Side-chain substitutions in a minibinder against a ChrR-like cupin domain

The site on this ChrR-like cupin domain-containing protein mixes aliphatic and aromatic side chains with polar and charged groups, spread over strands, loops and short helical segments. A binder has to cover the nonpolar surface while leaving polar groups with a partner or access to water. The starting design is a 70-residue minibinder that meets the site with two helices. All structures and binding changes described here are predictions, not measurements.

Target sequence: MTKYVMKNEREFKDDSAVGHAIPRAVLYDGMGFQTSVVRMYKGQDLGMHRHDSWVQVFVLSGRLHCSIEDRECGPGDYYCVEPGDEHREIGLEDNTDILLIKALPNIQYQVEPQPV

Starting binder: GLNLEGMTMPELRRLKRRLLRQKIAAQADFALLFVKKADDGSPSDRQVQAAERRARRLYDQLEAVQRAMQ

The predicted pose of the binder on its target:
Amino acid sequence: MTKYVMKNEREFKDDSAVGHAIPRAVLYDGMGFQTSVVRMYKGQDLGMHRHDSWVQVFVLSGRLHCSIEDRECGPGDYYCVEPGDEHREIGLEDNTDILLIKALPNIQYQVEPQPV
Amino acid sequence: GLNLEGMTMPELRRLKRRLLRQKIAAQADFALLFVKKADDGSPSDRQVQAAERRARRLYDQLEAVQRAMQ
Repeated sequence: MTKYVMKNEREFKDDSAVGHAIPRAVLYDGMGFQTSVVRMYKGQDLGMHRHDSWVQVFVLSGRLHCSIEDRECGPGDYYCVEPGDEHREIGLEDNTDILLIKALPNIQYQVEPQPV
Repeated sequence: GLNLEGMTMPELRRLKRRLLRQKIAAQADFALLFVKKADDGSPSDRQVQAAERRARRLYDQLEAVQRAMQ
């Protein structure tokens, strides 16, 4: 049975699974995937990373830069990341909310920065 | 029902890829309706539940194909 998380019921908790403290509110967990709202701020850099399962992103508000095809994404834009594909997101505005749809299990690996 | 009887491994791989793409799209459709319902109530409960059922069906079918390939 589907139980909604209403907009005023979203509970943003810091999630360090990506190596950063990123506010995340889980909305749904079932059918082998999880849906959440992630809130980015201007200048927030998630660093190069990859997942071992797919992730889908839909921008709800604000704007981010995505390394995939070197694009800026705003409200209504969508992208999907296949397992193993390295990618990096950088927030371009405060209160950039994305709908994050993760296949589960989903292990994320930071790609460690190397000196130039 | 999904009938996998007699499928070769290449046929199962093609079906797996098709179902996966359909599942990913269906999960996104459900997730978007789910969050819109919570935000402003505009999708009906029936619309959200239909999207959920489609996503569930595709999830179950993909699981069955993956099991047949093991």

Each step modifies the parent sequence, meaning the best design so far, and is compared with it.

The first step, V65T, alters a helix 2 valine that has no stable contact with the target. Predicted binding is unchanged, and the parent stays. Threonine finds no partner either, which probably explains why its hydroxyl matters little.

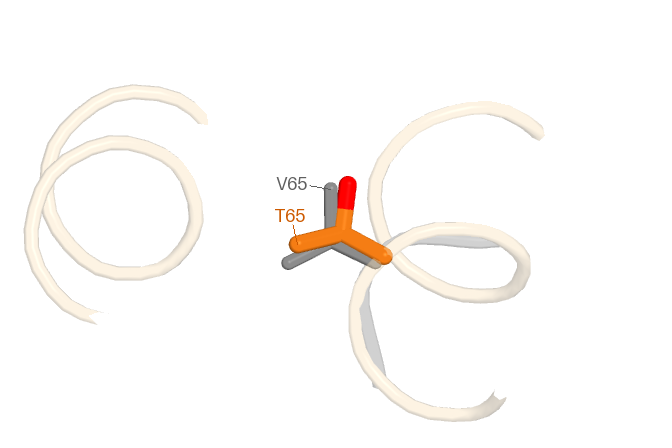
V65T, with no target residue near enough to draw; close-ups show the old side chain in gray, the new in orange and target residues in blue. Only one of the repeated predictions is pictured each time, with dashes for its possible hydrogen bonds; the text counts only contacts that most of the models share.

In helix 1, L20K replaces a leucine lying against the target's Trp54. Computed binding goes down, so leucine is retained. Lysine makes no lasting contact, and although binder Val35 picks up target Leu60, the loss of nonpolar cover on the indole ring likely costs more.

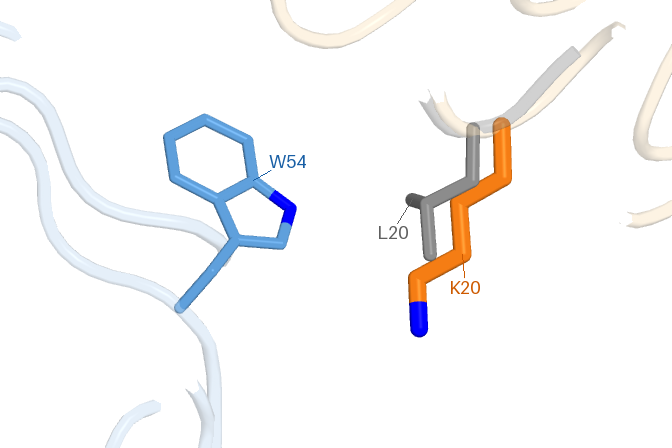
L20K beside target Trp54.

L32V shortens a helix 1 leucine that touches the target's strand residues Phe58 and Leu99. Predicted binding is greatly improved, and this variant becomes the parent sequence. Valine keeps only Phe58, but binder Val35, Lys36 and Ala38 gain contacts with target Leu60, Phe58 and Tyr4, respectively. A β-branched side chain may fit better here, letting the helix settle against the strands.

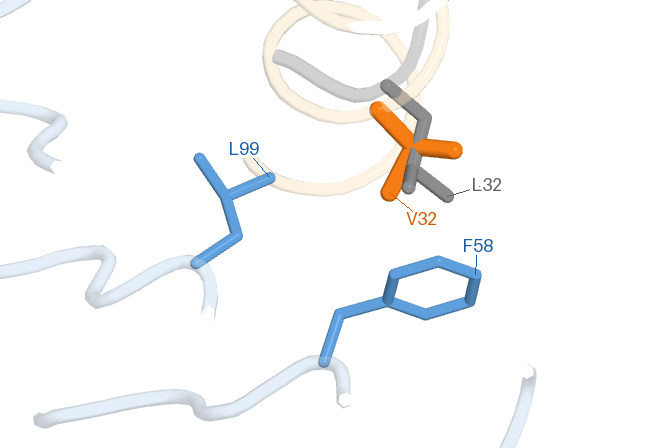
L32V with target Phe58 and Leu99.

Next, K23W puts tryptophan in place of a helix 1 lysine with no regular target partner. Computed binding holds level, and the substitution is not kept. Tryptophan hydrogen-bonds to the target's Met31 backbone and touches its Gly32, Ala103 and Tyr109. Among other shifts, binder Gln27 trades its bond to that backbone for one to target Gln56, so the new contacts may partly replace existing ones.

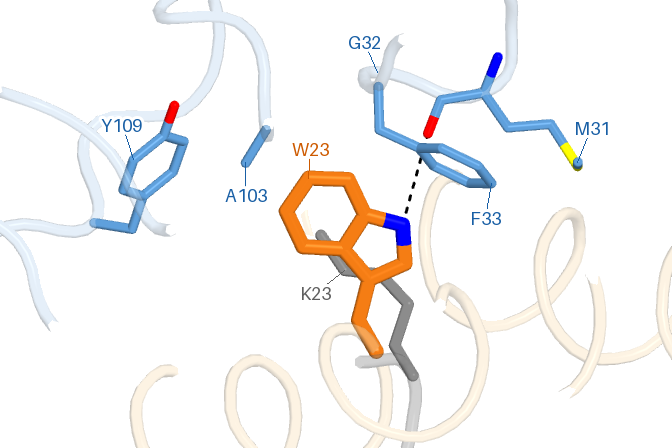
K23W among target Met31, Gly32, Phe33, Ala103 and Tyr109.

K16F changes another helix 1 lysine that lacks a stable contact at this stage. Predicted binding is about the same, leaving the parent in place. The ring rests on target Glu112 and Pro113, a loop segment perhaps too exposed to reward an aromatic group.

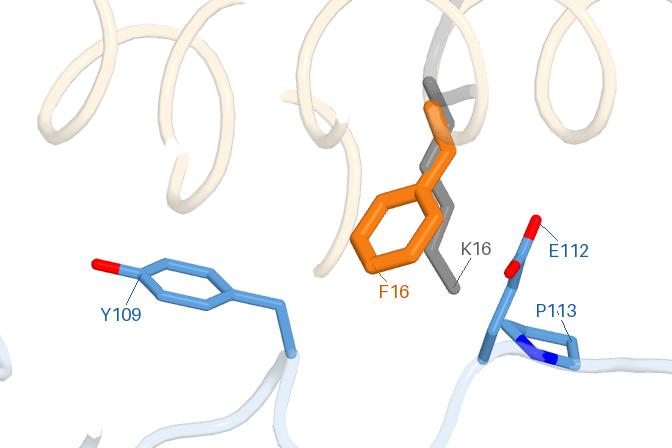
K16F near target Tyr109, Glu112 and Pro113.

The following step pairs A31L in helix 1 with V48I in helix 2. The alanine faces target Thr35 and Ile101, and the valine meets target Tyr4. Computed binding falls sharply, and both are discarded. The variant cannot be placed reliably on the target. Leucine plausibly crowds a space suited to a methyl group, though the two enlargements are not tested separately.

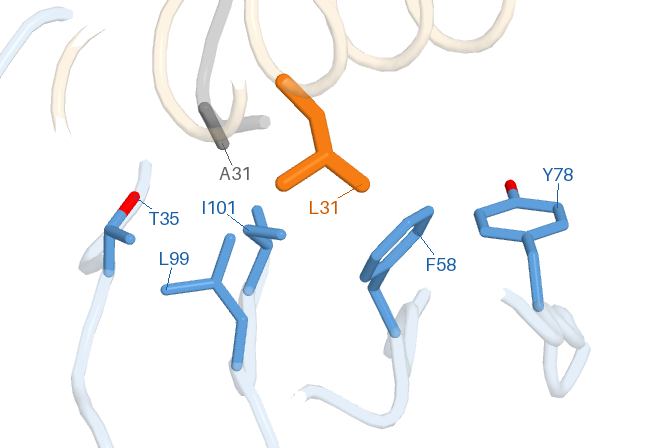
A31L with target Thr35, Phe58, Tyr78, Leu99 and Ile101.

Q49R and A55V come together in helix 2, where the glutamine only grazes target Thr2 and the alanine touches target Met31. Computed binding goes up, and both enter the parent sequence. Arginine lies along the target's Met1 and Tyr4 and hydrogen-bonds to its Thr2 backbone, while valine reaches target Phe33 as well as Met31. Farther away, binder Arg13 forms a salt bridge with target Glu112, and binder Lys16 engages target Ile107 and Gln108, although some contacts with target Met31 and Gly32 lapse. Arginine's reach and valine's added nonpolar surface could each contribute.

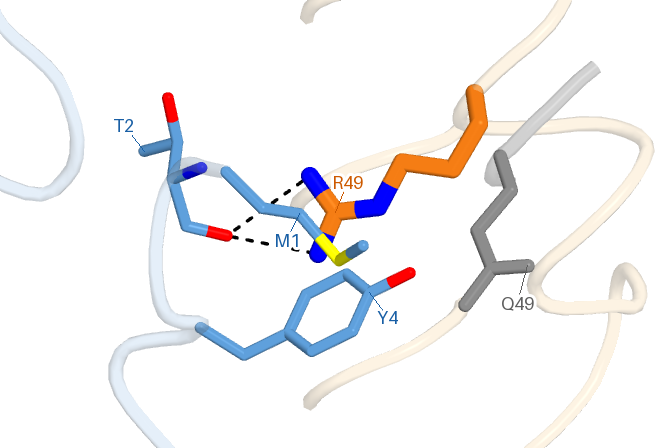
Q49R with target Met1, Thr2 and Tyr4.

K16F is then combined with V32I. Binder Lys16 now touches target Gln108 and bonds to the backbone of target Ile107 and Gln110, while binder Val32 meets target Phe58. Predicted binding is unchanged, and neither is adopted. Phenylalanine moves onto target Tyr109, and isoleucine keeps Phe58. Gains and losses elsewhere, including binder Leu20 leaving target Trp54, may cancel.

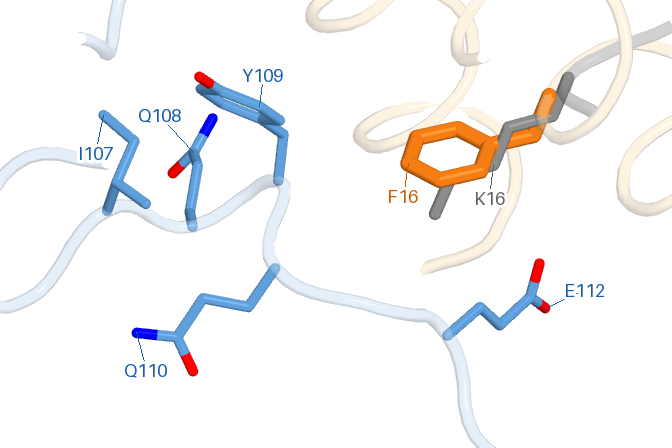
K16F with target Ile107, Gln108, Tyr109, Gln110 and Glu112.

K36L and V55L replace a helix 1 lysine against target Phe58 and a helix 2 valine against target Met31 and Phe33. With computed binding essentially level, the parent stands. Binder Leu36 loses its contact, whereas Leu55 retains both partners. The contacts recently gained by binder Arg13 and Lys16 also disappear, suggesting that they contribute little.

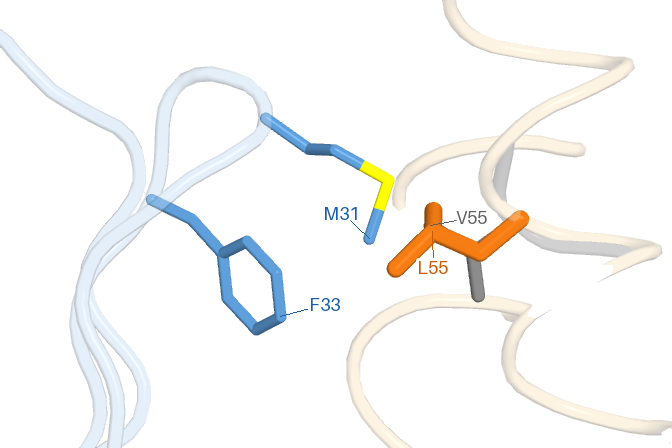
V55L against target Met31 and Phe33.

V32I alone enlarges the valine that rests on target Phe58. No clear change in predicted binding follows, so valine remains. Isoleucine touches the same ring. Because it is an isomer of the original leucine yet performs like valine, branching appears to matter more than volume here.

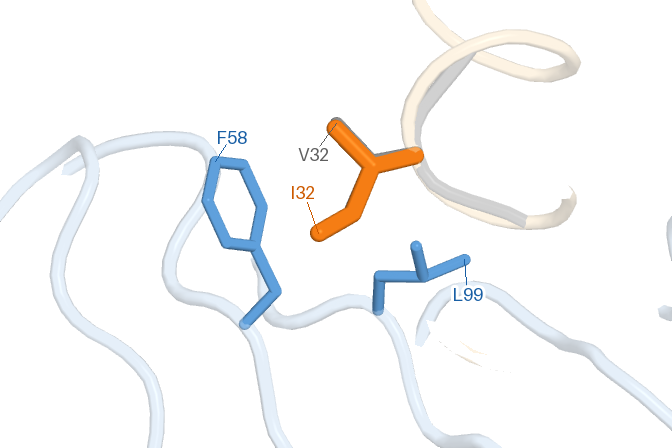
V32I with target Phe58 and Leu99.

R49N and R56Y remove two helix 2 arginines, the first contacting target Met1, Thr2 and Tyr4, the second target Met31. Predicted binding is reduced, and the arginines stay. Tyrosine preserves the Met31 contact, but asparagine reaches only Met1, and binder Arg13 and Lys16 lose contacts. The shorter side chain at position 49 is a likely cause, although R56Y may share responsibility.

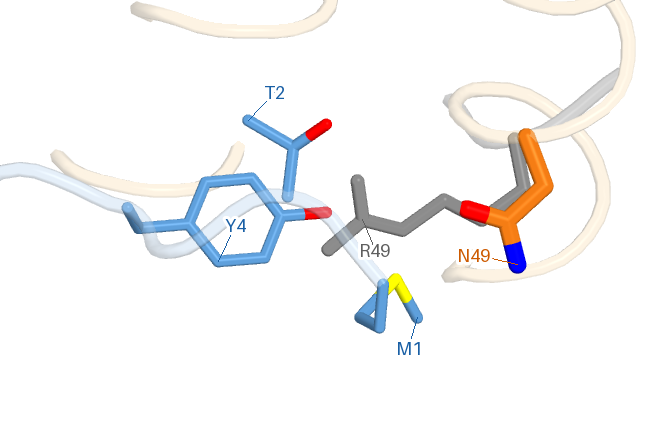
R49N with target Met1, Thr2 and Tyr4.

F30T exchanges a helix 1 phenylalanine that sits against target Tyr28 and Phe33. Computed binding goes down steeply, and the variant is dropped. No reliable bound arrangement emerges. A small, polar threonine presumably cannot replace the broad ring surface in this aromatic cluster.

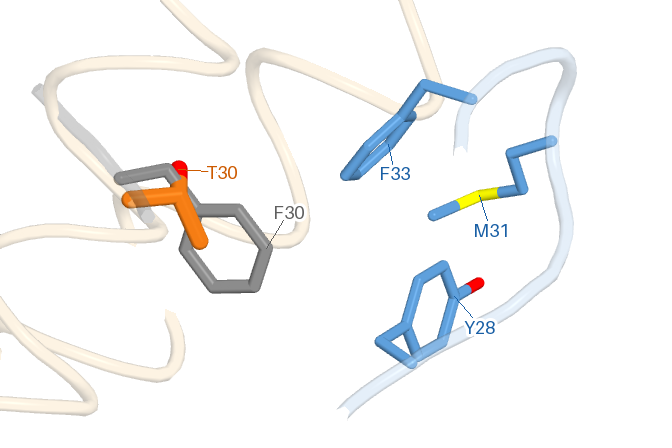
F30T with target Tyr28, Met31 and Phe33.

In helix 2, V55M and L62Y alter the valine on target Met31 and Phe33 and a leucine on target Gln108. Predicted binding is comparable to that of the parent, which is retained. Methionine keeps only Phe33, and tyrosine has no stable partner. Binder position 55 seems to accept several nonpolar shapes.

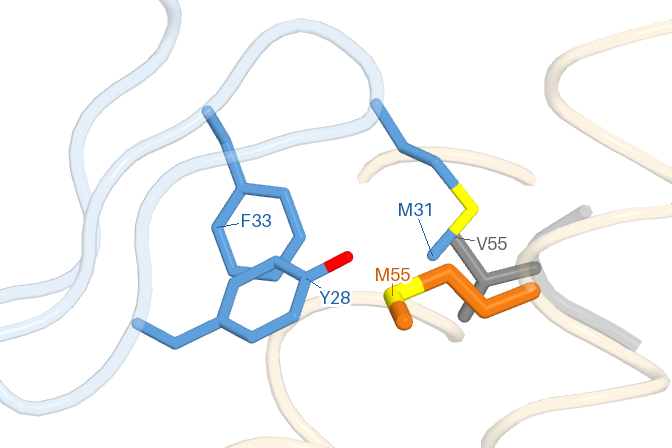
V55M near target Tyr28, Met31 and Phe33.

K16Y and V35K both lie in helix 1, where the lysine contacts target Ile107, Gln108 and Gln110, and the valine sits among target Leu27, Leu60 and Leu99. Computed binding goes down by a large margin, and neither is kept. The variant has no well-defined position on the target. Since binder position 16 tolerates phenylalanine, a charge forced among the leucines is the likelier cause, though neither substitution is tested alone.

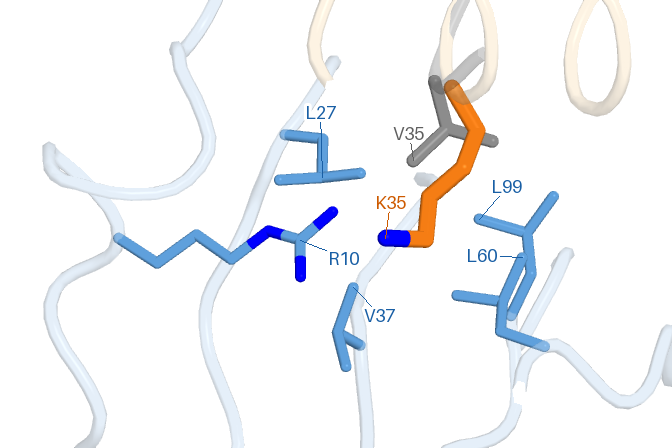
V35K laid onto the earlier design's pose, with target Arg10, Leu27, Val37, Leu60 and Leu99.

L62F changes only the helix 2 leucine beside target Gln108. Computed binding is unchanged, and the substitution is set aside. Phenylalanine does not hold the contact, which suggests that this peripheral packing is dispensable.

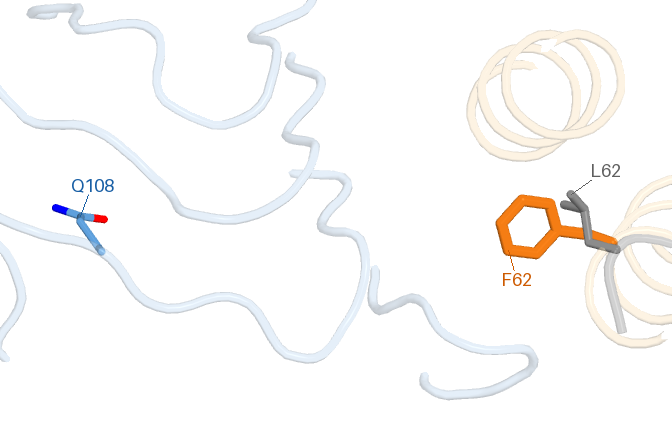
L62F near target Gln108.

K37L replaces a helix 1 lysine lying against target Tyr4. Predicted binding is strongly reduced, so lysine is kept. Leucine scarcely reaches the ring, and binder Arg13 and Lys16 again lose contacts. Lysine's long chain and charge may suit the tyrosine, but the contacts do not fully explain so large a drop.

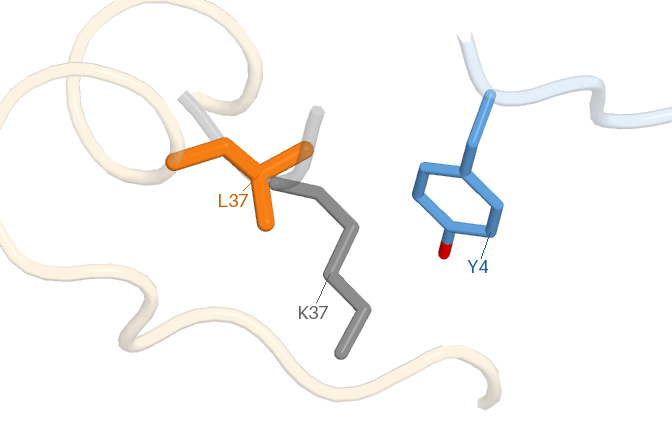
K37L beside target Tyr4, with the old binder laid onto the new pose.

R17K and Q66E modify a helix 1 arginine touching target Gln114 and a helix 2 glutamine touching target Ile107. Computed binding stays about level, and the parent is unaltered. Neither new residue keeps a contact, again implying that the target's C-terminal stretch offers little.

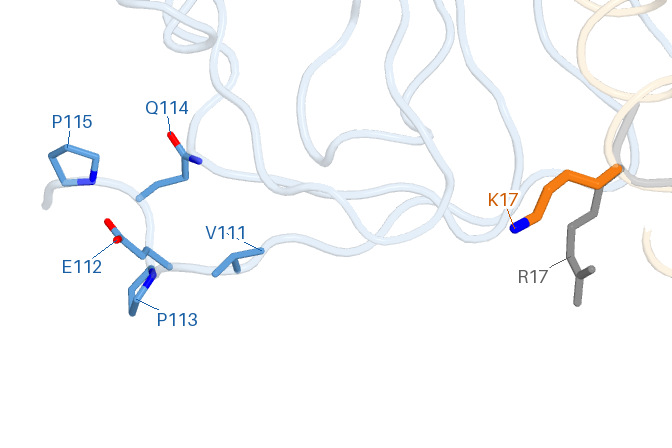
R17K near target Val111 through Pro115.

V35D and Y59M affect both helices. The valine sits among target Leu27, Leu60 and Leu99, while the tyrosine touches target Met31 and Gln108 and bonds to the latter through its own backbone. Predicted binding is greatly reduced, and neither is carried forward. The model gives no dependable complex. Burying a carboxylate among leucines is probably costly, though the lost tyrosine may also matter.

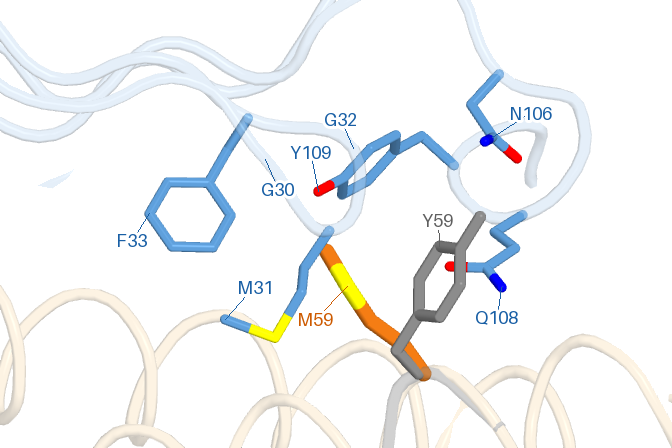
Y59M laid onto the earlier pose, near target Met31, Phe33, Gln108 and Tyr109.

The best design overall carries L32V, Q49R and A55V. Its interface is modelled with confidence, and its predicted binding is greatly improved over the start.

Final binder: GLNLEGMTMPELRRLKRRLLRQKIAAQADFAVLFVKKADDGSPSDRQVRAAERRVRRLYDQLEAVQRAMQ

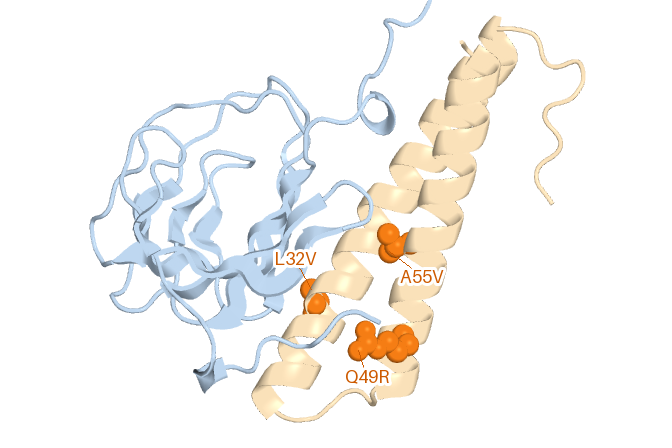
The final complex, with the target pale blue, the binder pale orange and the substituted side chains as orange spheres.

The predictions favor a closely fitted nonpolar face on binder helix 1: Leu20 on target Trp54, Phe30 against target Tyr28 and Phe33, and a β-branched valine or isoleucine at position 32 on target Phe58. Paired substitutions suggest that binder position 31 should stay small and position 35 nonpolar. Near target Tyr4, long basic side chains are favored, namely binder Lys37 and, less certainly, Arg49. Binder position 55 accepts valine, leucine or methionine, while contacts with the target's C-terminal stretch appear to add little predicted binding. The changes to avoid are polar replacements at binder positions 20 and 30, leucine at 37, and probably added bulk at 31 or a charge of either sign at 35.